The site on this target poses a mixed chemical problem. One stretch of strand, C34 to L37, offers backbone groups that want hydrogen-bonding partners. Beside it lies a greasy surface built from L22, I27, F29, L35, L37 and F80, which wants to be covered by apolar side chains. Around both sit basic residues, R18, R20, R25 and K87, which reward acidic partners and punish basic ones. A good binder has to satisfy all three at once.

The target is a PqqD family protein from Clostridiaceae. The binder is an 86-residue minibinder that lays a short strand along the target's strand and covers the rest with helices. All structures and outcomes here are computed; none has been measured at the bench.

Target sequence: MEVFSMVRNVYKRNILYRIRKLDNRNILFGPSHCLELNELALLIWNNLNGENNTEYLINLIQSQYEEIDKETIEKDILDFIEGLADKNIINACV

Starting binder sequence: QNNSAFKDLDISKKAKEIGGLLGIADAKEDLKEAKENGGSEEEIKELEEQLEAAEKEMKKTPAYKEYVEKGLTFKDLAKIFKKLIQ

In the starting design, binder residues A5, K7 and L9 pair backbone to backbone with target N38, E36 and C34. Binder F6 and F81 cover greasy target residues, while D8, D26 and D30 form salt bridges with K87, R18 and R20. Each candidate below is built on the running best, which at first is this starting design.

## Candidate 1: K7Q/L47S

Probably, K7Q/L47S leaves the binder holding the target just as tightly. K7 sits on the binder's strand, and its backbone pairs with the backbone of target E36; Q7 keeps that pairing. L47, on helix 2, rests against target I15, and S47 loses that contact. The likely reading is that the strand pairing depends little on the side chain at 7, and that L47 adds little at the rim. The starting design remains the running best.

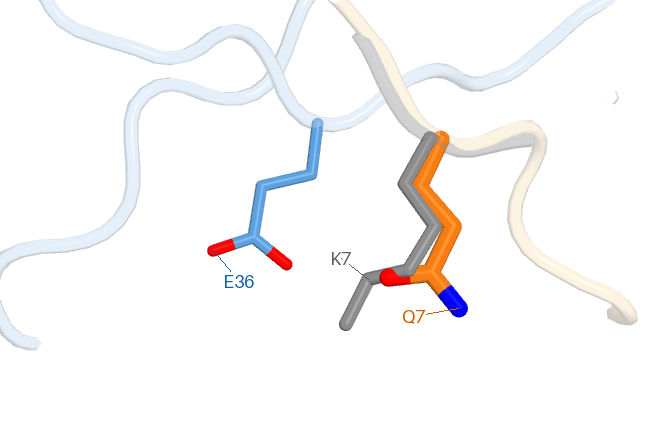
Close-up of K7Q beside target E36, with the old side chain in gray, the new one in orange and the target's residues in blue. These views use one predicted model apiece and draw its polar contacts as dashes; the description keeps to bonds found in a majority of the models.

## Candidate 2: D8S

With the starting design still the baseline, D8S is predicted to keep affinity where it was. D8, on the binder's strand, lies against target L35 and forms a salt bridge with K87. S8 is too short for either and makes only glancing contact with C34, L35 and K87. Nearby, F6 also loses K87 and L9 loses L35. That so much contact goes at no predicted cost suggests that this salt bridge is worth little overall, perhaps because both charges are also content in water. D8 stays in the running best.

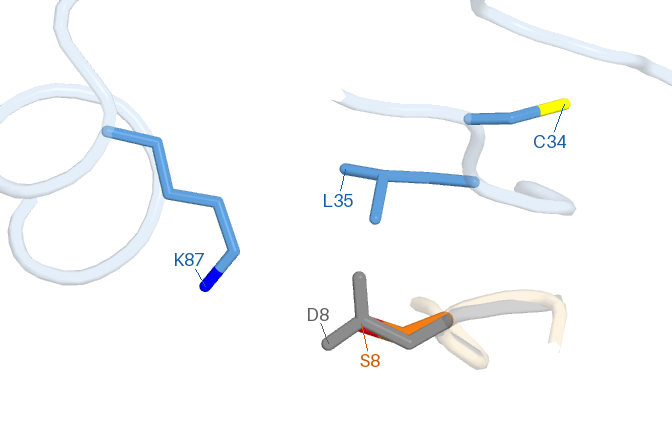
Close-up of D8S, with target residues C34, L35 and K87.

## Candidate 3: F6Y/L22M

Within the binder, the F6Y/L22M change is predicted to increase affinity for the target. F6, on the strand, covers target L35, L37, F80 and K87; Y6 keeps the first three and gives up K87. L22, on helix 1, sits on target F29, and M22 does the same. Both mutations preserve the greasy character of their spots, but the contacts do not explain the gain, and the pair cannot be separated here. Y6 and M22 are carried forward together as the new running best.

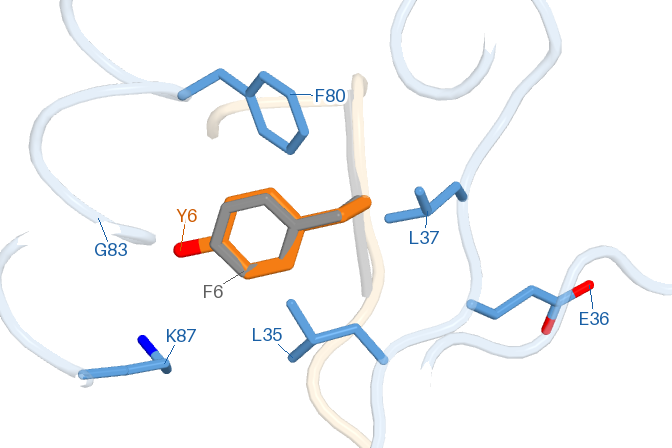
Close-up of F6Y, with target residues L35, E36, L37, F80, G83 and K87.

## Candidate 4: E43Y

Here is the call for E43Y: predicted binding is up. E43, on helix 2, has no lasting contact with the target, whereas Y43 lies against I15. Elsewhere, L9 gains contacts with I27 and L35 and K7 gains one with E36, while A54 lets go of L16 and F81 of F29. The probable reason is that a large aromatic ring covers greasy I15 in a way that a charged glutamate does not. Y43 joins Y6 and M22 in the running best.

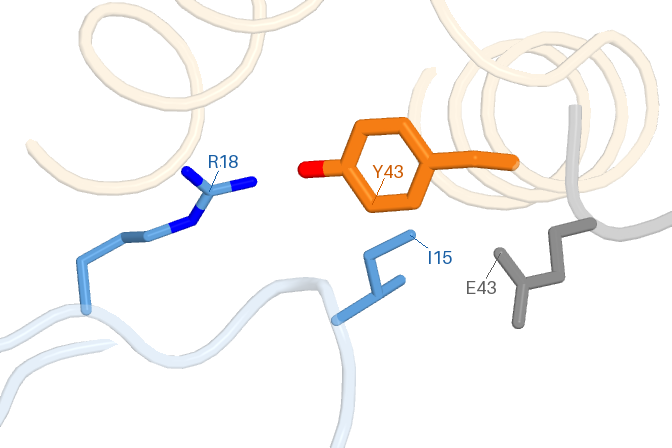
Close-up of E43Y, with target residues I15 and R18.

## Candidate 5: G19K

Probably, G19K leaves the binder holding the target much less tightly. G19 is on helix 1, lightly touching target F29, G30 and C34. K19 reaches over F29 but brings its positive charge close to R20. The surroundings shift too: D8 loses its salt bridge with K87, L9 trades L35 for E36, and Y6 picks up a hydrogen bond to K87. Repulsion between like charges is the plainest explanation for the predicted loss, though crowding at a glycine may add to it. G19 stays.

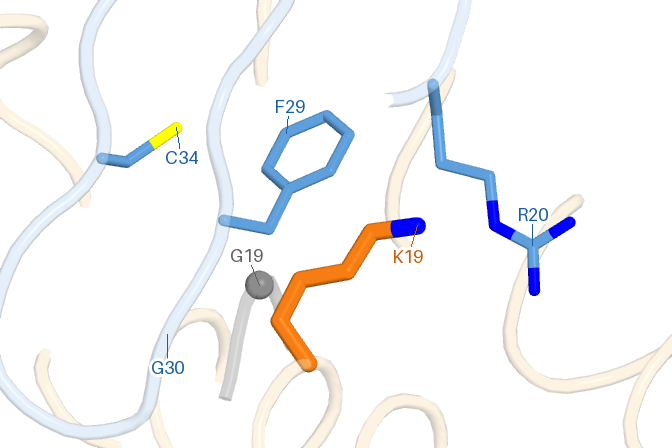
Close-up of G19K, with target residues R20, F29, G30 and C34.

## Candidate 6: N3W/Y43F

Against the running best, N3W/Y43F is predicted to lower affinity for the target. N3, in the loop before the strand, only brushes target D76; W3 spreads over L40, D76 and I77. On helix 2, F43 keeps the contact with I15 that Y43 had, minus the hydroxyl. On paper the interface grows, so the contacts do not explain the loss, and the two mutations cannot be told apart. Both are dropped, and N3 and Y43 remain.

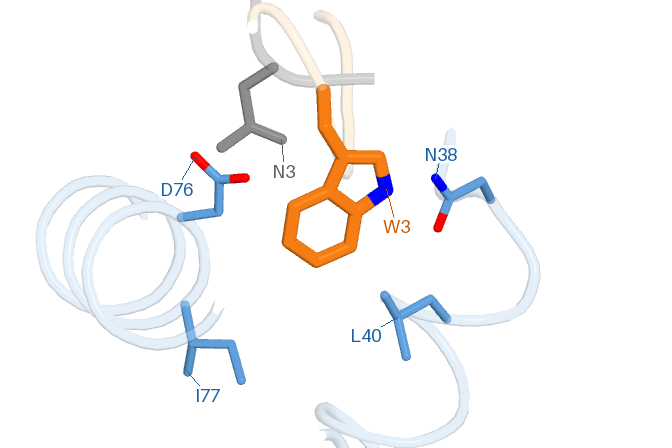
Close-up of N3W with the old binder laid onto the new pose, showing target residues N38, L40, D76 and I77.

## Candidate 7: G23A

Within the binder, the G23A change is predicted to increase affinity for the target. G23, on helix 1, grazes target L16, R18 and F29. A23 settles against F29 and G30 instead, and no other contact changes. The gain probably comes from a single methyl group, small enough to fit and apolar enough to suit F29. A23 is carried forward, so the running best now holds Y6, M22, A23 and Y43.

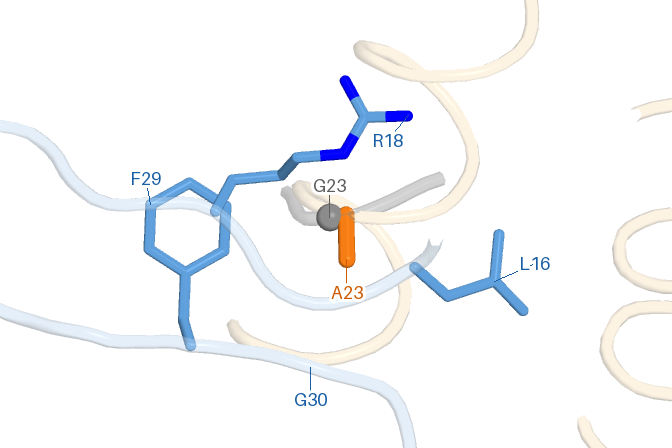
Close-up of G23A, with target residues L16, R18, F29 and G30.

## Candidate 8: I85Q

Here is the call for I85Q: predicted binding is down. I85, on helix 4, lies against target I27, and its backbone hydrogen-bonds to R25. Q85 loses both and only skims R25. Its neighbors loosen as well, with F81 coming off I27 and K82 off L22. A polar amide is probably a poor replacement for a branched apolar chain next to I27. I85 stays.

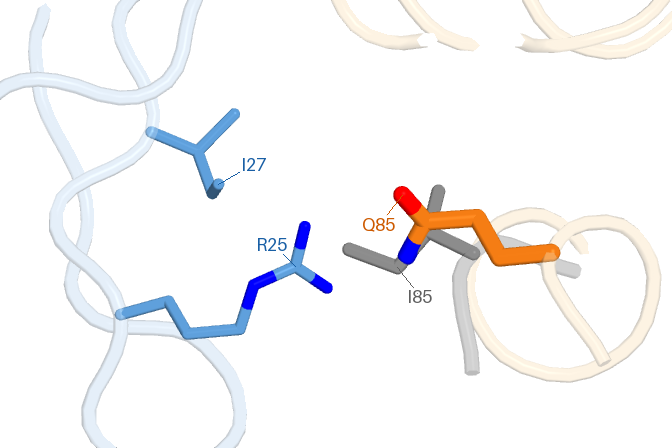
Close-up of I85Q, with target residues R25 and I27.

## Candidate 9: A5L/Y6F

Probably, A5L/Y6F leaves the binder holding the target just as tightly. A5, in the loop leading into the strand, pairs by backbone with target N38 and touches F80. L5 keeps both and adds L40, D76 and I77. F6 holds L35 and F80 but loses L37, and D8 lets go of its salt bridge with K87. New greasy contact at 5 may be offset by these losses, though the pair does not show which change matters. The running best keeps A5 and Y6.

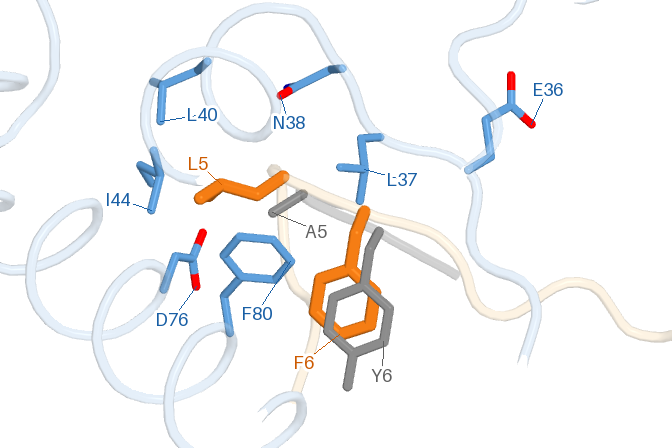
Close-up of A5L and Y6F, with target residues E36, L37, N38, L40, I44, D76 and F80.

## Candidate 10: K7L/L9K

Measured against the running best, K7L/L9K is predicted to leave affinity unchanged, yet the pose moves. The backbone of residue 7 now pairs with target N38 instead of E36, that of residue 9 with E36 instead of C34, and that of I11 with C34. The strand has slipped two residues along its partner. L7 lands on L40, A41, D76 and F80, while S4 and A5 lose their bonds to N38. The slip probably lets the leucine find a greasy patch and keeps the lysine off one. K7 and L9 stay.

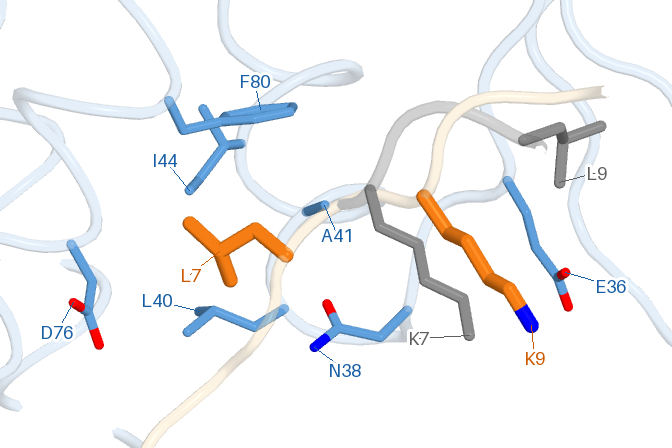
Close-up of K7L and L9K with the old binder laid onto the new pose, showing target residues E36, N38, L40, A41, I44, D76 and F80.

## Candidate 11: A27R

Within the binder, the A27R change is predicted to decrease affinity for the target sharply. A27, on helix 1, lightly meets target L16 and R18. R27 lies more fully against both, but its charge sits close to that of R18. Contacts also go missing farther off: L9 with L35, F74 with F29, and I85 with I27. As with K19, a second positive charge on this basic surface is the likely culprit. A27 stays.

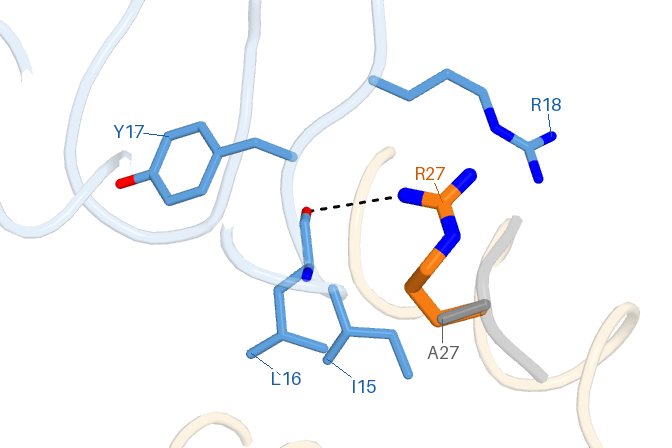
Close-up of A27R, with target residues I15, L16, Y17 and R18.

## Candidate 12: F81L

Here is the call for F81L: predicted binding is flat. F81, on helix 4, covers target L22, I27 and C34, and the smaller L81 keeps only C34. D10 gains a hydrogen bond to H33, while K7 swaps its contact with E36 for an unfavorable closeness to R25, and I11 comes off C34. The contacts alone would suggest a loss, so they do not explain the level result. F81 stays in the running best.

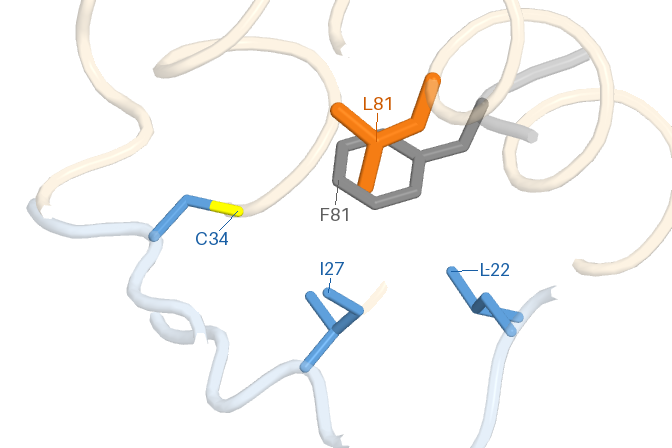
Close-up of F81L, with target residues L22, I27 and C34.

## Candidate 13: Q1E/F81I

Probably, Q1E/F81I leaves the binder holding the target far less tightly. Q1, at the start of the chain, hydrogen-bonds to target K75; E1 makes no lasting contact, despite a charge that could attract lysine. I81 merely grazes L22, where F81 covers L22, I27 and C34. The loss may reflect the bare greasy surface under residue 81, but with two mutations at once neither can be held responsible. Q1 and F81 stay.

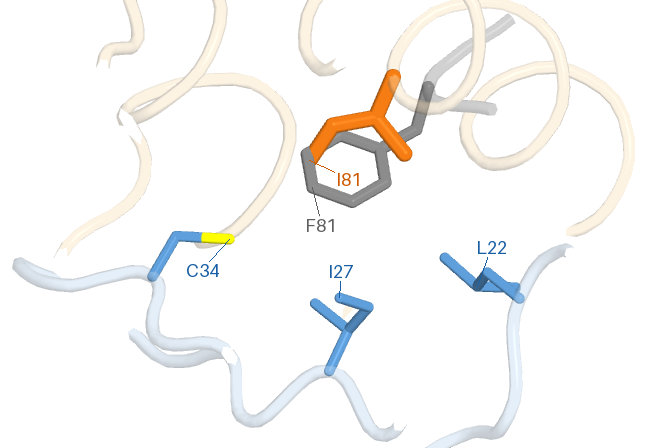
Close-up of F81I, with target residues L22, I27 and C34.

## Candidate 14: D26W

Against the running best, D26W is predicted to hold affinity at baseline. D26, on helix 1, forms salt bridges with target R18 and R20. W26 gives these up and lies over R20 and F29 instead. D10 gains a hydrogen bond to H33, while F74 loses F29 and I11 loses C34. The likely balance is charge pairing exchanged for aromatic coverage, with no net predicted gain. D26 stays.

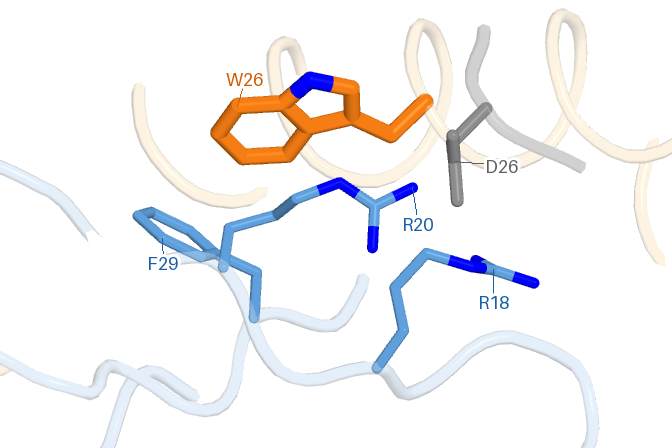
Close-up of D26W, with target residues R18, R20 and F29.

## Candidate 15: D8F

Within the binder, the D8F change is not predicted to alter affinity for the target. D8 touches L35 and pairs with K87, as before. F8 covers H33, L35 and K87 but has no charge to offer the lysine, and A5 loses F80 while Y6 loses L37. Together with D8S, this suggests that the strand tolerates small polar, acidic or aromatic side chains at 8. D8 stays.

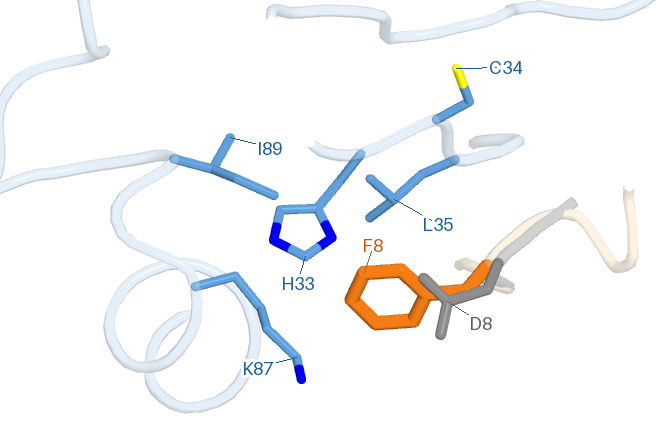
Close-up of D8F, with target residues H33, C34, L35, K87 and I89.

## Candidate 16: D30E

Here is the call for D30E: predicted binding is flat. D30, on helix 1, forms a salt bridge with target R18, and E30 forms the same one with a side chain one carbon longer. No other contact changes. The acid probably matters more than its length here. D30 stays.

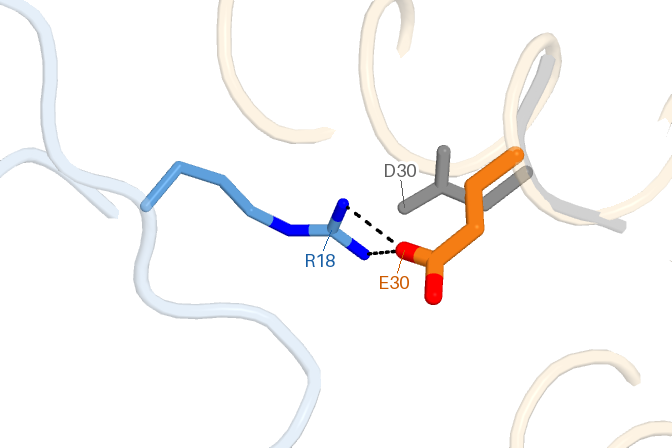
Close-up of D30E, with target residue R18.

## Candidate 17: A23T/I85L

Probably, A23T/I85L leaves the binder holding the target less tightly. T23 keeps A23's contacts with F29 and G30 and adds L16 and P31. L85, though, loses the backbone hydrogen bond to R25 and the contact with I27, just as Q85 does. That shared loss makes residue 85 the likelier source of the predicted drop, but the pair does not prove it. A23 and I85 stay.

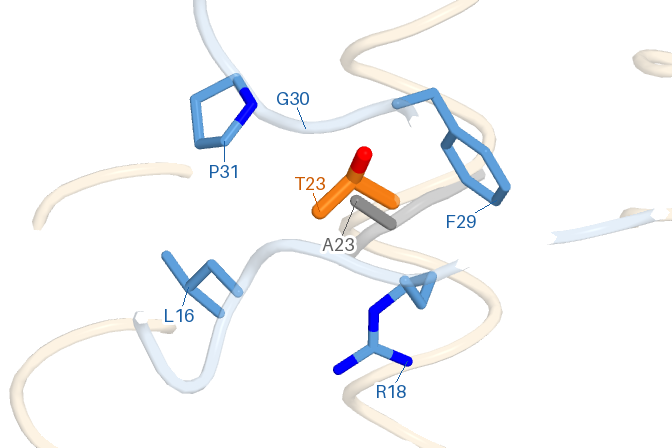
Close-up of A23T, with target residues L16, R18, F29, G30 and P31.

## Candidate 18: G19F

With the running best as the baseline, G19F is predicted to lower affinity for the target. F19 lies over target L22, F29 and C34, far more greasy contact than G19 makes. In exchange, L9 loses L35, M22 loses F29 and F81 loses I27. The bulky ring probably displaces neighbors that already cover this surface. G19 stays.

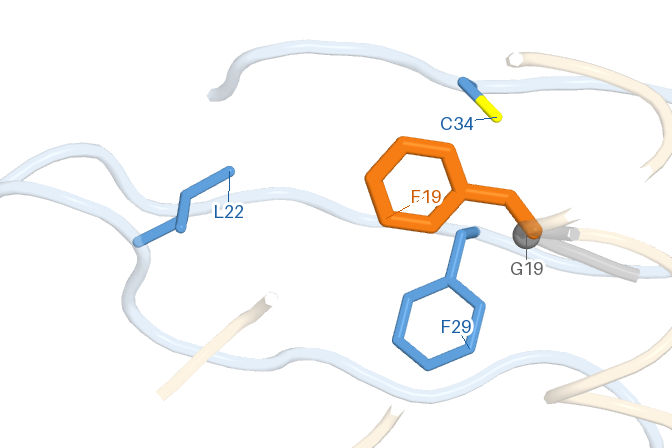
Close-up of G19F, with target residues L22, F29 and C34.

## The overall best

The overall best is the running best left by G23A: the starting design with F6Y, L22M, G23A and E43Y. It is predicted to bind far more tightly than the start, and its modelled interface is confident.

Final binder sequence: QNNSAYKDLDISKKAKEIGGLMAIADAKEDLKEAKENGGSEEYIKELEEQLEAAEKEMKKTPAYKEYVEKGLTFKDLAKIFKKLIQ

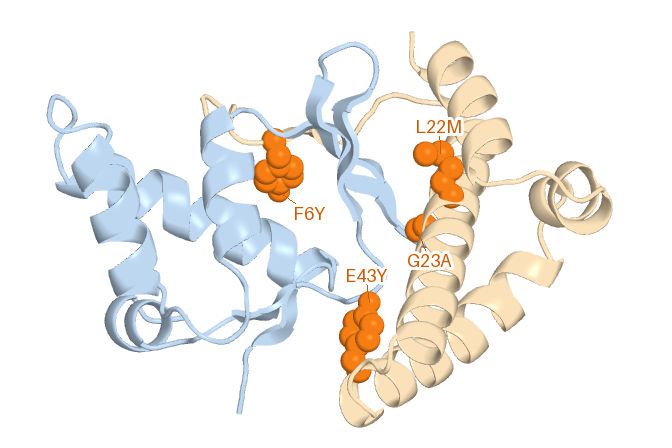
The whole final complex, with the target in pale blue, the binder in pale orange and the side chains that differ from the start as orange spheres.

## What this target wants from a binder

The predictions favor a strand whose backbone pairs with target C34, E36 and N38. Side chains at 7 and 8 can vary with little predicted cost, although swapping K7 and L9 for leucine and lysine shifts the pairing. Position 6 wants an aromatic ring over L35 and F80; tyrosine arrives with a gain, but L22M comes with it, so the credit is shared.

On helix 1, space is tight. Position 19 favors glycine, since both lysine and phenylalanine are predicted to hurt. Position 23 favors alanine's single methyl against F29; threonine is tested only alongside I85L, so its own effect is open. Position 22 accepts leucine or methionine over F29. An acid at 30 suits R18, in either length, while D26 can give way to tryptophan without a predicted change.

On helix 2, tyrosine at 43 is a clear predicted improvement over glutamate, covering I15. On helix 4, isoleucine at 85 is best kept beside I27 and R25: glutamine is predicted to hurt, and leucine falls short in a pair. Position 81 wants an apolar side chain of good size; leucine holds level with phenylalanine, while isoleucine appears only in a pair that does much worse.

Above all, the predictions advise against adding positive charge near R18 and R20, and against bulk where a neighbor already covers the greasy surface. More contact is not in itself a better design.